Minibinder variants against a mycobacterial fatty acid metabolism regulator

The target is the fatty acid metabolism regulator protein from Mycobacteriaceae.

Target sequence: MRSAETLTFTERARRAQIVAGAIEVLAGAGYPQTSLAKIAEHVGVAKSAVLYHFTSKTEVIESVMLEVFTRAATIIVPAVHAESTALARLTAYIRANIEFVASNRVAAIALLEIITGYRNQDGLRFDQAAAGVAPPAEFAAMDPEAIFTDGVATGEFESVSPRFMKNALRAALDGAVWELGHDPDYDATGYGEQLVDMFTKAVGVAP

Starting binder: GLTPEERKAEEAELKRALASLDFLKKDNEEYKGKAAEAKKKGDHGKYDFAMFWVKLTAEQIEITKELIAAIRARLAQ

Computed backbone of the complex, before any changes:
Amino acid sequence: MRSAETLTFTERARRAQIVAGAIEVLAGAGYPQTSLAKIAEHVGVAKSAVLYHFTSKTEVIESVMLEVFTRAATIIVPAVHAESTALARLTAYIRANIEFVASNRVAAIALLEIITGYRNQDGLRFDQAAAGVAPPAEFAAMDPEAIFTDGVATGEFESVSPRFMKNALRAALDGAVWELGHDPDYDATGYGEQLVDMFTKAVGVAP
Amino acid sequence: GLTPEERKAEEAELKRALASLDFLKKDNEEYKGKAAEAKKKGDHGKYDFAMFWVKLTAEQIEITKELIAAIRARLAQ
């Protein structure tokens, strides 16, 4: 019997072990082929042990997203917040995303599998479902649209579409995940510096 | 024991952690309200992502509480 009140230290460790295993299964087998049974097999526990902590695949996927987002935010948010200009924040955002992907290759692949494979009850993709709820203020740096909006509004950037620039940047950052998924020795730092150069030119900032 | 400079640094970190905890608690409550509103309107997409932020801030609250406890333990030495 598991009380709804609190998890013990051992129970929290088991829950974390299952989430770590789910990350590996997602990255290795992909979103459609990930199941509670496959996660249990990977971790080396009975399926009932997984069901003790998670009532569904959806709940496990939510926990994976929370874990991976937390890792990314730990790197990205401080890097962006240390900068004062829109260009410096954009540069920090790109470099911090590349650092996250390079340091967390398997988790980044798992997150990409979720984002591309996820559909909610209404058939909406992850990005469509997320669009209606802004992140809390302390995580605003995780959405680069605000950097482009601010840069345009203050005149630092030329008149570009912040939404378009966000979409282009996010797609290009996903490219780094694909490269590292294919080749763990890929020069992610070089990739990131090419993105910095490309987006600096795209927003029209003079040196 | 801590040197006077180390103690000063720990006290500054404690102050920042307490402020962060306050913001996280306020955001957690705000997004619970957004989730309740979305549920009332039958907006499943907004509900899901409001609840994502509720869960994220709740997790960060617990992490921050653990940090605060660790800092306080070091200061008590």

All structures and mutation effects here are computed predictions, not measurements.

Step 1, F23Y+Y31R, is flagged for a predicted affinity loss against the starting binder. At the start, binder Tyr31 rests on target Val133 and Pro136 and hydrogen-bonds to the backbone of Ala134 and Pro135, while binder Phe23 only grazes target Glu138. The mutant cannot be placed reliably. Losing the tyrosine's hold on the loop is a plausible cause, though the two mutations are not separated.

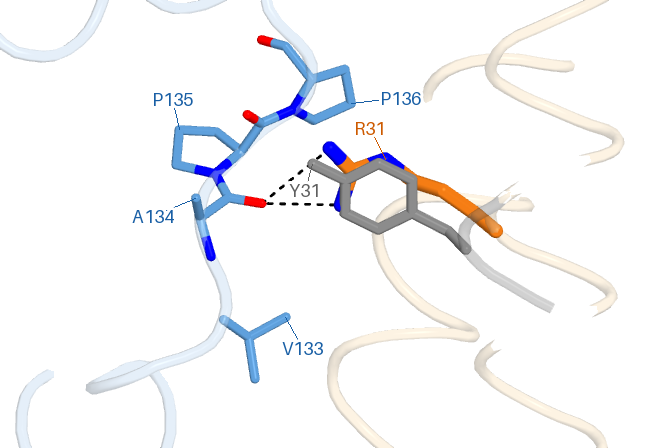
Y31R beside target Val133 to Pro136, with the old side chain gray, the new one orange and target residues blue. Throughout, dashed lines are the polar contacts of just the one model drawn; some don't hold up in repeat predictions, and the text doesn't count them.

In step 2, the L24F+K46Q mutant looks like a setback for predicted binding. Binder Leu24 originally lies against target Glu138, and binder Lys46 against target Val133. No dependable pose emerges after the change, so contacts cannot show which mutation is responsible.

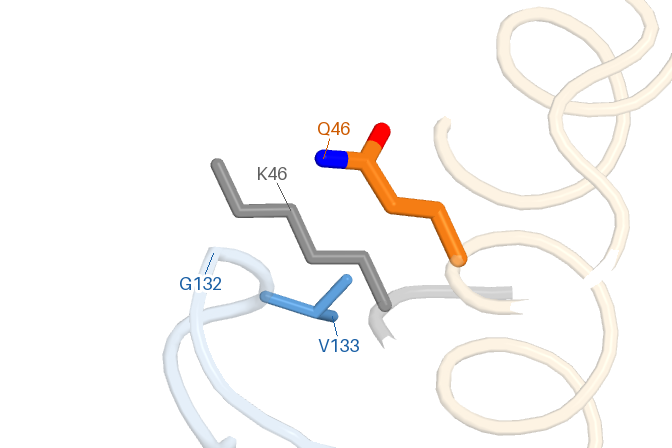
K46Q beside target Gly132 and Val133.

Step 3 introduces W53I+L56M, and the result is a decline in predicted binding. Binder Trp53 covers target Phe69, Pro135, Pro136 and Phe139, and binder Leu56, a turn along helix 2, meets target Leu66, Phe69 and Phe139. The mutant's placement is uncertain. Reshaping both neighbors at once may spoil the fit to this hydrophobic patch.

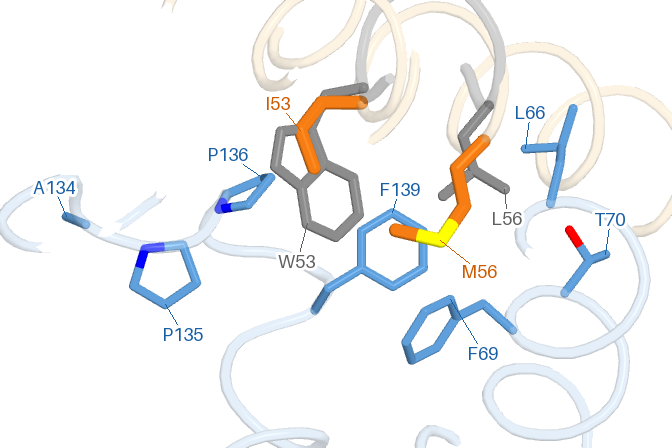
W53I+L56M among target Leu66, Phe69, Pro135, Pro136 and Phe139.

For the binder carrying F23M+L24E in step 4, modelled association is on par with the start, which remains the best design so far. Binder Met23 sits against target Glu138 more fully than the phenylalanine does, but binder Glu24 replaces leucine packing with a negative charge near that same glutamate. The two effects may cancel.

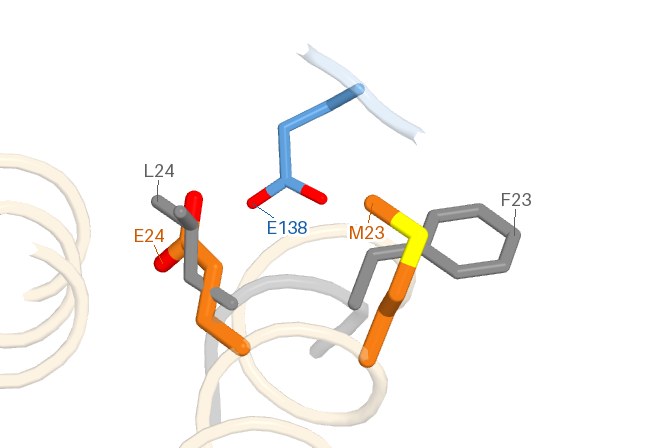
F23M+L24E around target Glu138.

With F23R, step 5, binding is expected to improve. On binder helix 1, a glancing aromatic contact becomes a salt bridge from Arg23 to target Glu138. Binder Ser20 and Asp27 also gain hydrogen bonds to that glutamate, the latter to its backbone, and binder Gln60 reaches target Phe139. A positive side chain probably suits this spot, where binder Asp27 previously faced a like charge. F23R is carried forward.

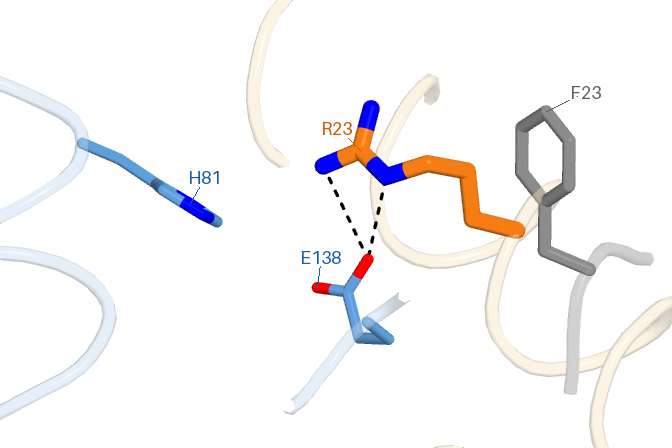
F23R beside target His81 and Glu138.

In step 6, the F52P+K55E variant's predicted affinity is far lower than that of the best design so far. Binder Phe52 lies on target Met65, Leu66 and Phe69, while binder Lys55 touches target Leu66 and forms a salt bridge with Glu62. The mutant has no reliable pose. Proline could distort helix 2 and the charge reversal could repel target Glu62, but their shares are unknown.

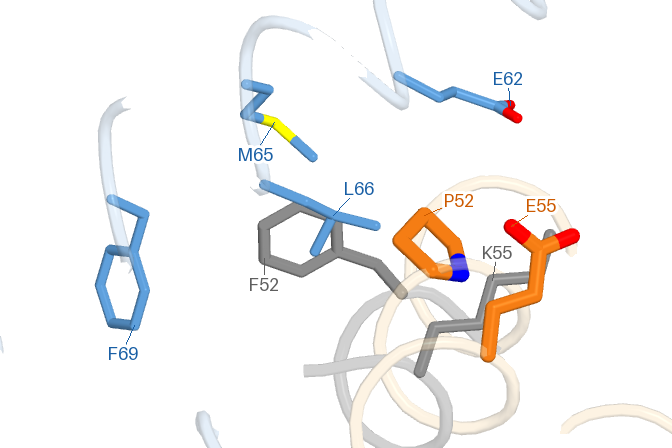
F52P+K55E facing target Glu62, Met65, Leu66 and Phe69.

Step 7, R23Y, is flagged for a predicted loss of affinity. Binder Tyr23 merely brushes target Glu138, where arginine makes a salt bridge. As with the original phenylalanine, a neutral ring seems a poorer partner for this carboxylate, and the arginine stays.

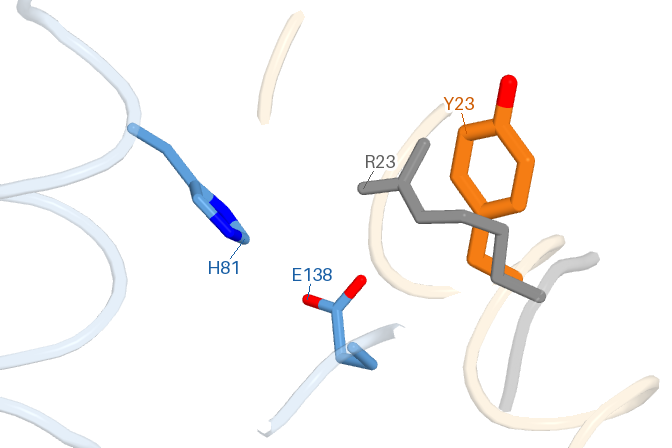
R23Y beside target His81 and Glu138.

In step 8, the D27N mutant looks like a wash for predicted binding and is not kept. Binder Asn27 still leans on target Pro136 but loses the aspartate's hydrogen bond to the target Glu138 backbone. Neither that bond nor the negative charge appears essential.

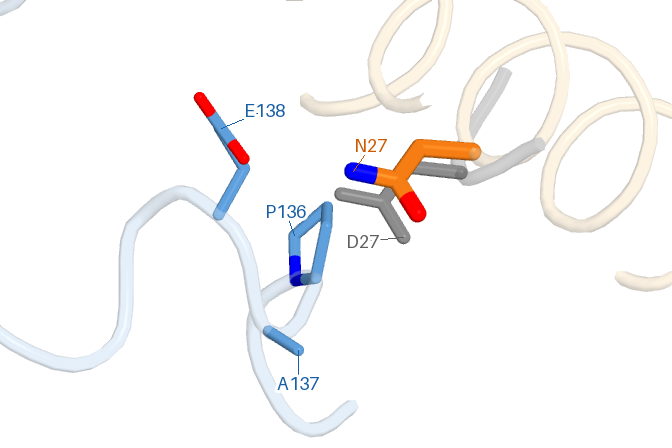
D27N beside target Pro136, Ala137 and Glu138.

Step 9 introduces R23H+F49N, and computed binding declines. Binder His23 hardly reaches target Glu138, so the salt bridge goes, as does binder Asp27's bond to that residue's backbone. Binder Phe49 covers target Phe126, Ala129, Ala130 and Val133, whereas asparagine gives up Phe126 and hydrogen-bonds to the Ala129 backbone. The lost charge, a polar group on a hydrophobic surface, or both could be responsible.

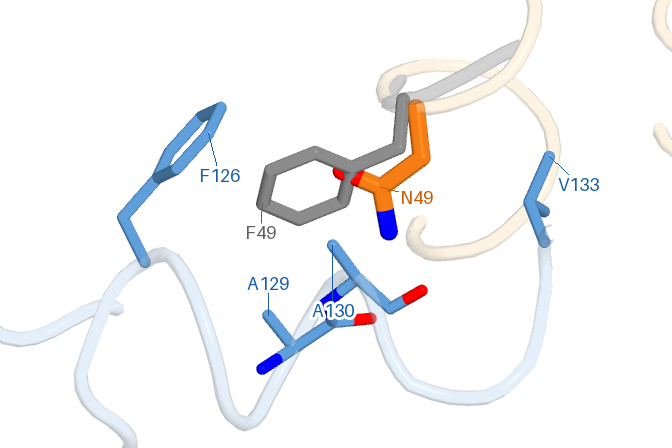
F49N against target Phe126, Ala129, Ala130 and Val133.

For the binder carrying K55R+I63M in step 10, predicted association matches the best design so far, and neither mutation is kept. Binder Arg55 preserves the lysine's salt bridge to target Glu62 and its contact with Leu66. Binder Ile63 only skims target Thr70, and methionine finds no lasting partner, so the interface changes little.

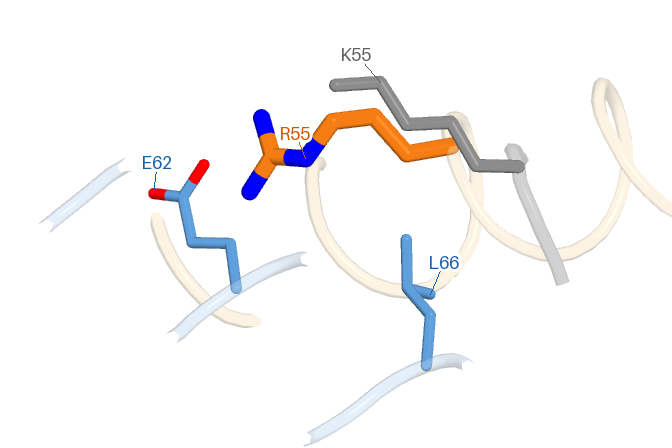
K55R beside target Glu62 and Leu66.

With R23M+L56M, step 11, binding is expected to stay about the same, and the pair is set aside. Binder Met56 meets target Leu66, Phe69, Thr70 and Phe139, just as leucine does. Binder Met23 loses the salt bridge to target Glu138. The contacts do not explain why this carries no evident cost, but the bridge is apparently not required in every context.

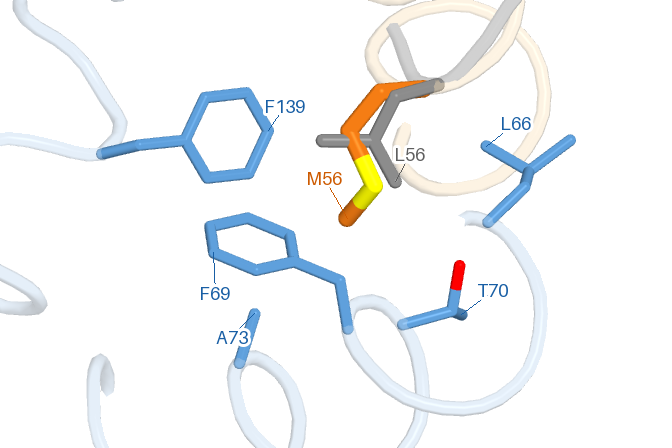
L56M among target Leu66, Phe69, Thr70 and Phe139.

In step 12, the F49I+E59R variant's predicted affinity is far higher than that of the best design so far, and both mutations are carried forward. Binder Ile49 keeps the phenylalanine's hydrophobic partners. Binder Glu59 scarcely meets target Leu66 and Thr70, whereas arginine lies along both and forms a salt bridge with target Glu67. Nearby, binder Gln60 gains hydrogen bonds to target Thr74 and the Thr70 backbone, and binder Thr57 reaches target Phe139. Charge complementarity is a likely contributor, although this step cannot divide the credit.

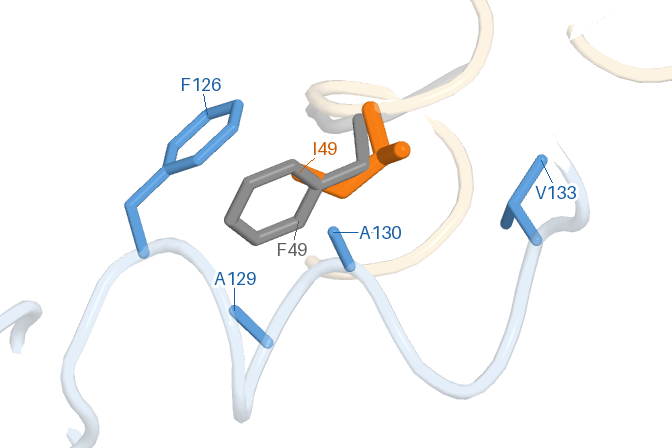
F49I against target Phe126, Ala129, Ala130 and Val133.

Step 13, R59M, is flagged for a predicted drop in affinity. Binder Met59 still lies on target Leu66 and Thr70 but no longer engages Glu67, and binder Gln60 loses its bond to the target Thr70 backbone. This single mutation suggests that a long side chain without the positive charge is not enough.

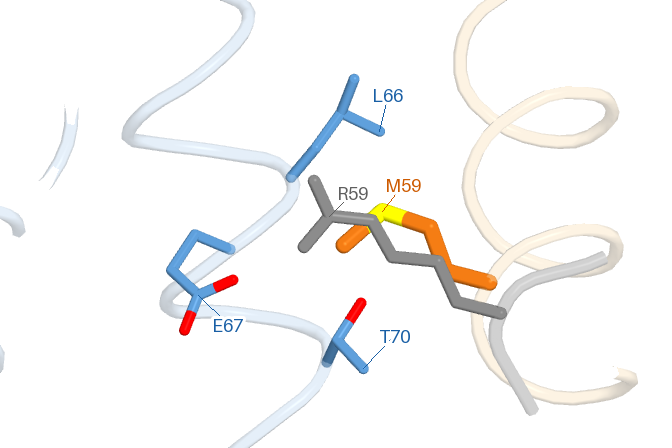
R59M beside target Leu66, Glu67 and Thr70.

In step 14, the W53E+Q60M mutant looks neutral for predicted binding and is not adopted. Of the tryptophan's partners, binder Glu53 retains only target Pro136, losing Phe69, Pro135 and Phe139. Binder Met60 trades the glutamine's hydrogen bonds for packing on target Thr70 and Ala73 while keeping Phe139. That packing may offset the missing ring, or the tryptophan may matter less than its broad contact suggests.

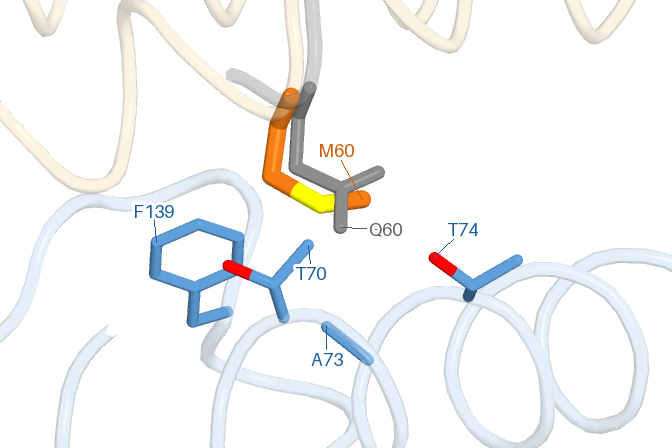
Q60M among target Thr70, Ala73, Thr74 and Phe139.

Step 15 introduces R59Y, and modelled binding weakens. Binder Tyr59 makes only faint contact with target Leu66, Glu67 and Thr70, giving up the arginine's packing and salt bridge. Together with the methionine result, this points to a preference for a flexible, positive side chain, and binder Arg59 stays.

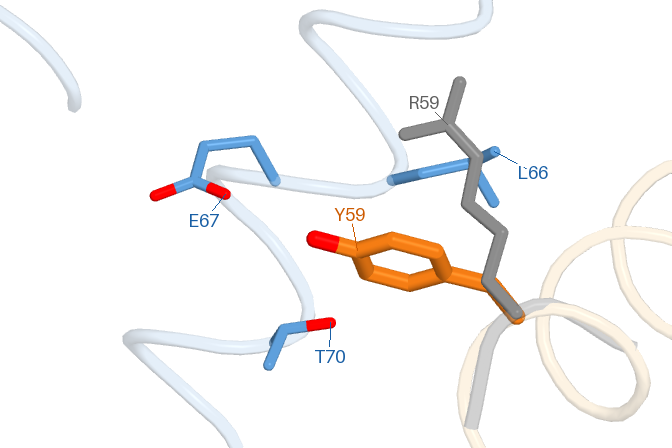
R59Y near target Leu66, Glu67 and Thr70, with the old binder laid onto the new pose.

For the binder carrying G45T+L67R in step 16, predicted association is favored over the best design so far, and both mutations are kept. Neither original residue has a steady target partner. Binder Thr45 now hydrogen-bonds to target Asp122 and touches Ala129, while binder Arg67 rests on target Pro78. Binder Arg23 also gains a hydrogen bond to target His81. Extending the interface at both ends of helix 2 plausibly helps, though either mutation could dominate.

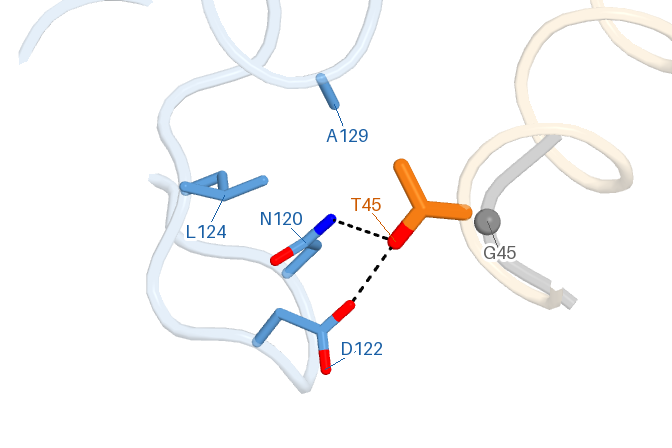
G45T near target Asn120, Asp122, Leu124 and Ala129.

The best design overall carries F23R+G45T+F49I+E59R+L67R and is predicted to bind far better than the start, with a confidently modelled interface.

Final binder: GLTPEERKAEEAELKRALASLDRLKKDNEEYKGKAAEAKKKGDHTKYDIAMFWVKLTARQIEITKERIAAIRARLAQ

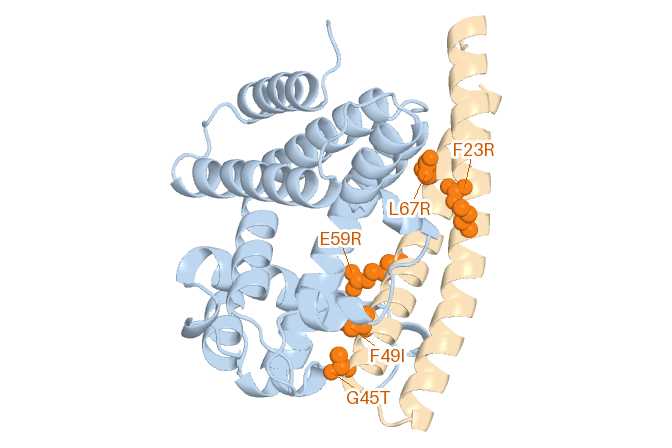
The final complex, with the target pale blue, the binder pale orange and side chains that differ from the start as orange spheres.

The predictions favor a hydrophobic binder face bordered by positive charges opposite the target's glutamates. The clearest preferences are binder Arg59 facing target Glu67 and binder Arg23 facing target Glu138, although methionine at 23 is tolerated alongside L56M. Binder Ile49, Phe52, Trp53 and Leu56 cover the nonpolar surface around target Leu66, Phe69, Phe126, Val133 and Phe139, and binder Tyr31 holds the adjacent target loop. Hydrogen bonds from binder Gln60, and the pair Thr45 and Arg67 at the edges, complete the modelled interface.

The predictions argue against aromatic rings at binder position 23 and against methionine or tyrosine at 59. Proline at 52, an acid at 55, asparagine at 49 and arginine at 31 also look risky, though each appears only with a second mutation, and the pairs L24F+K46Q and W53I+L56M are disfavored too.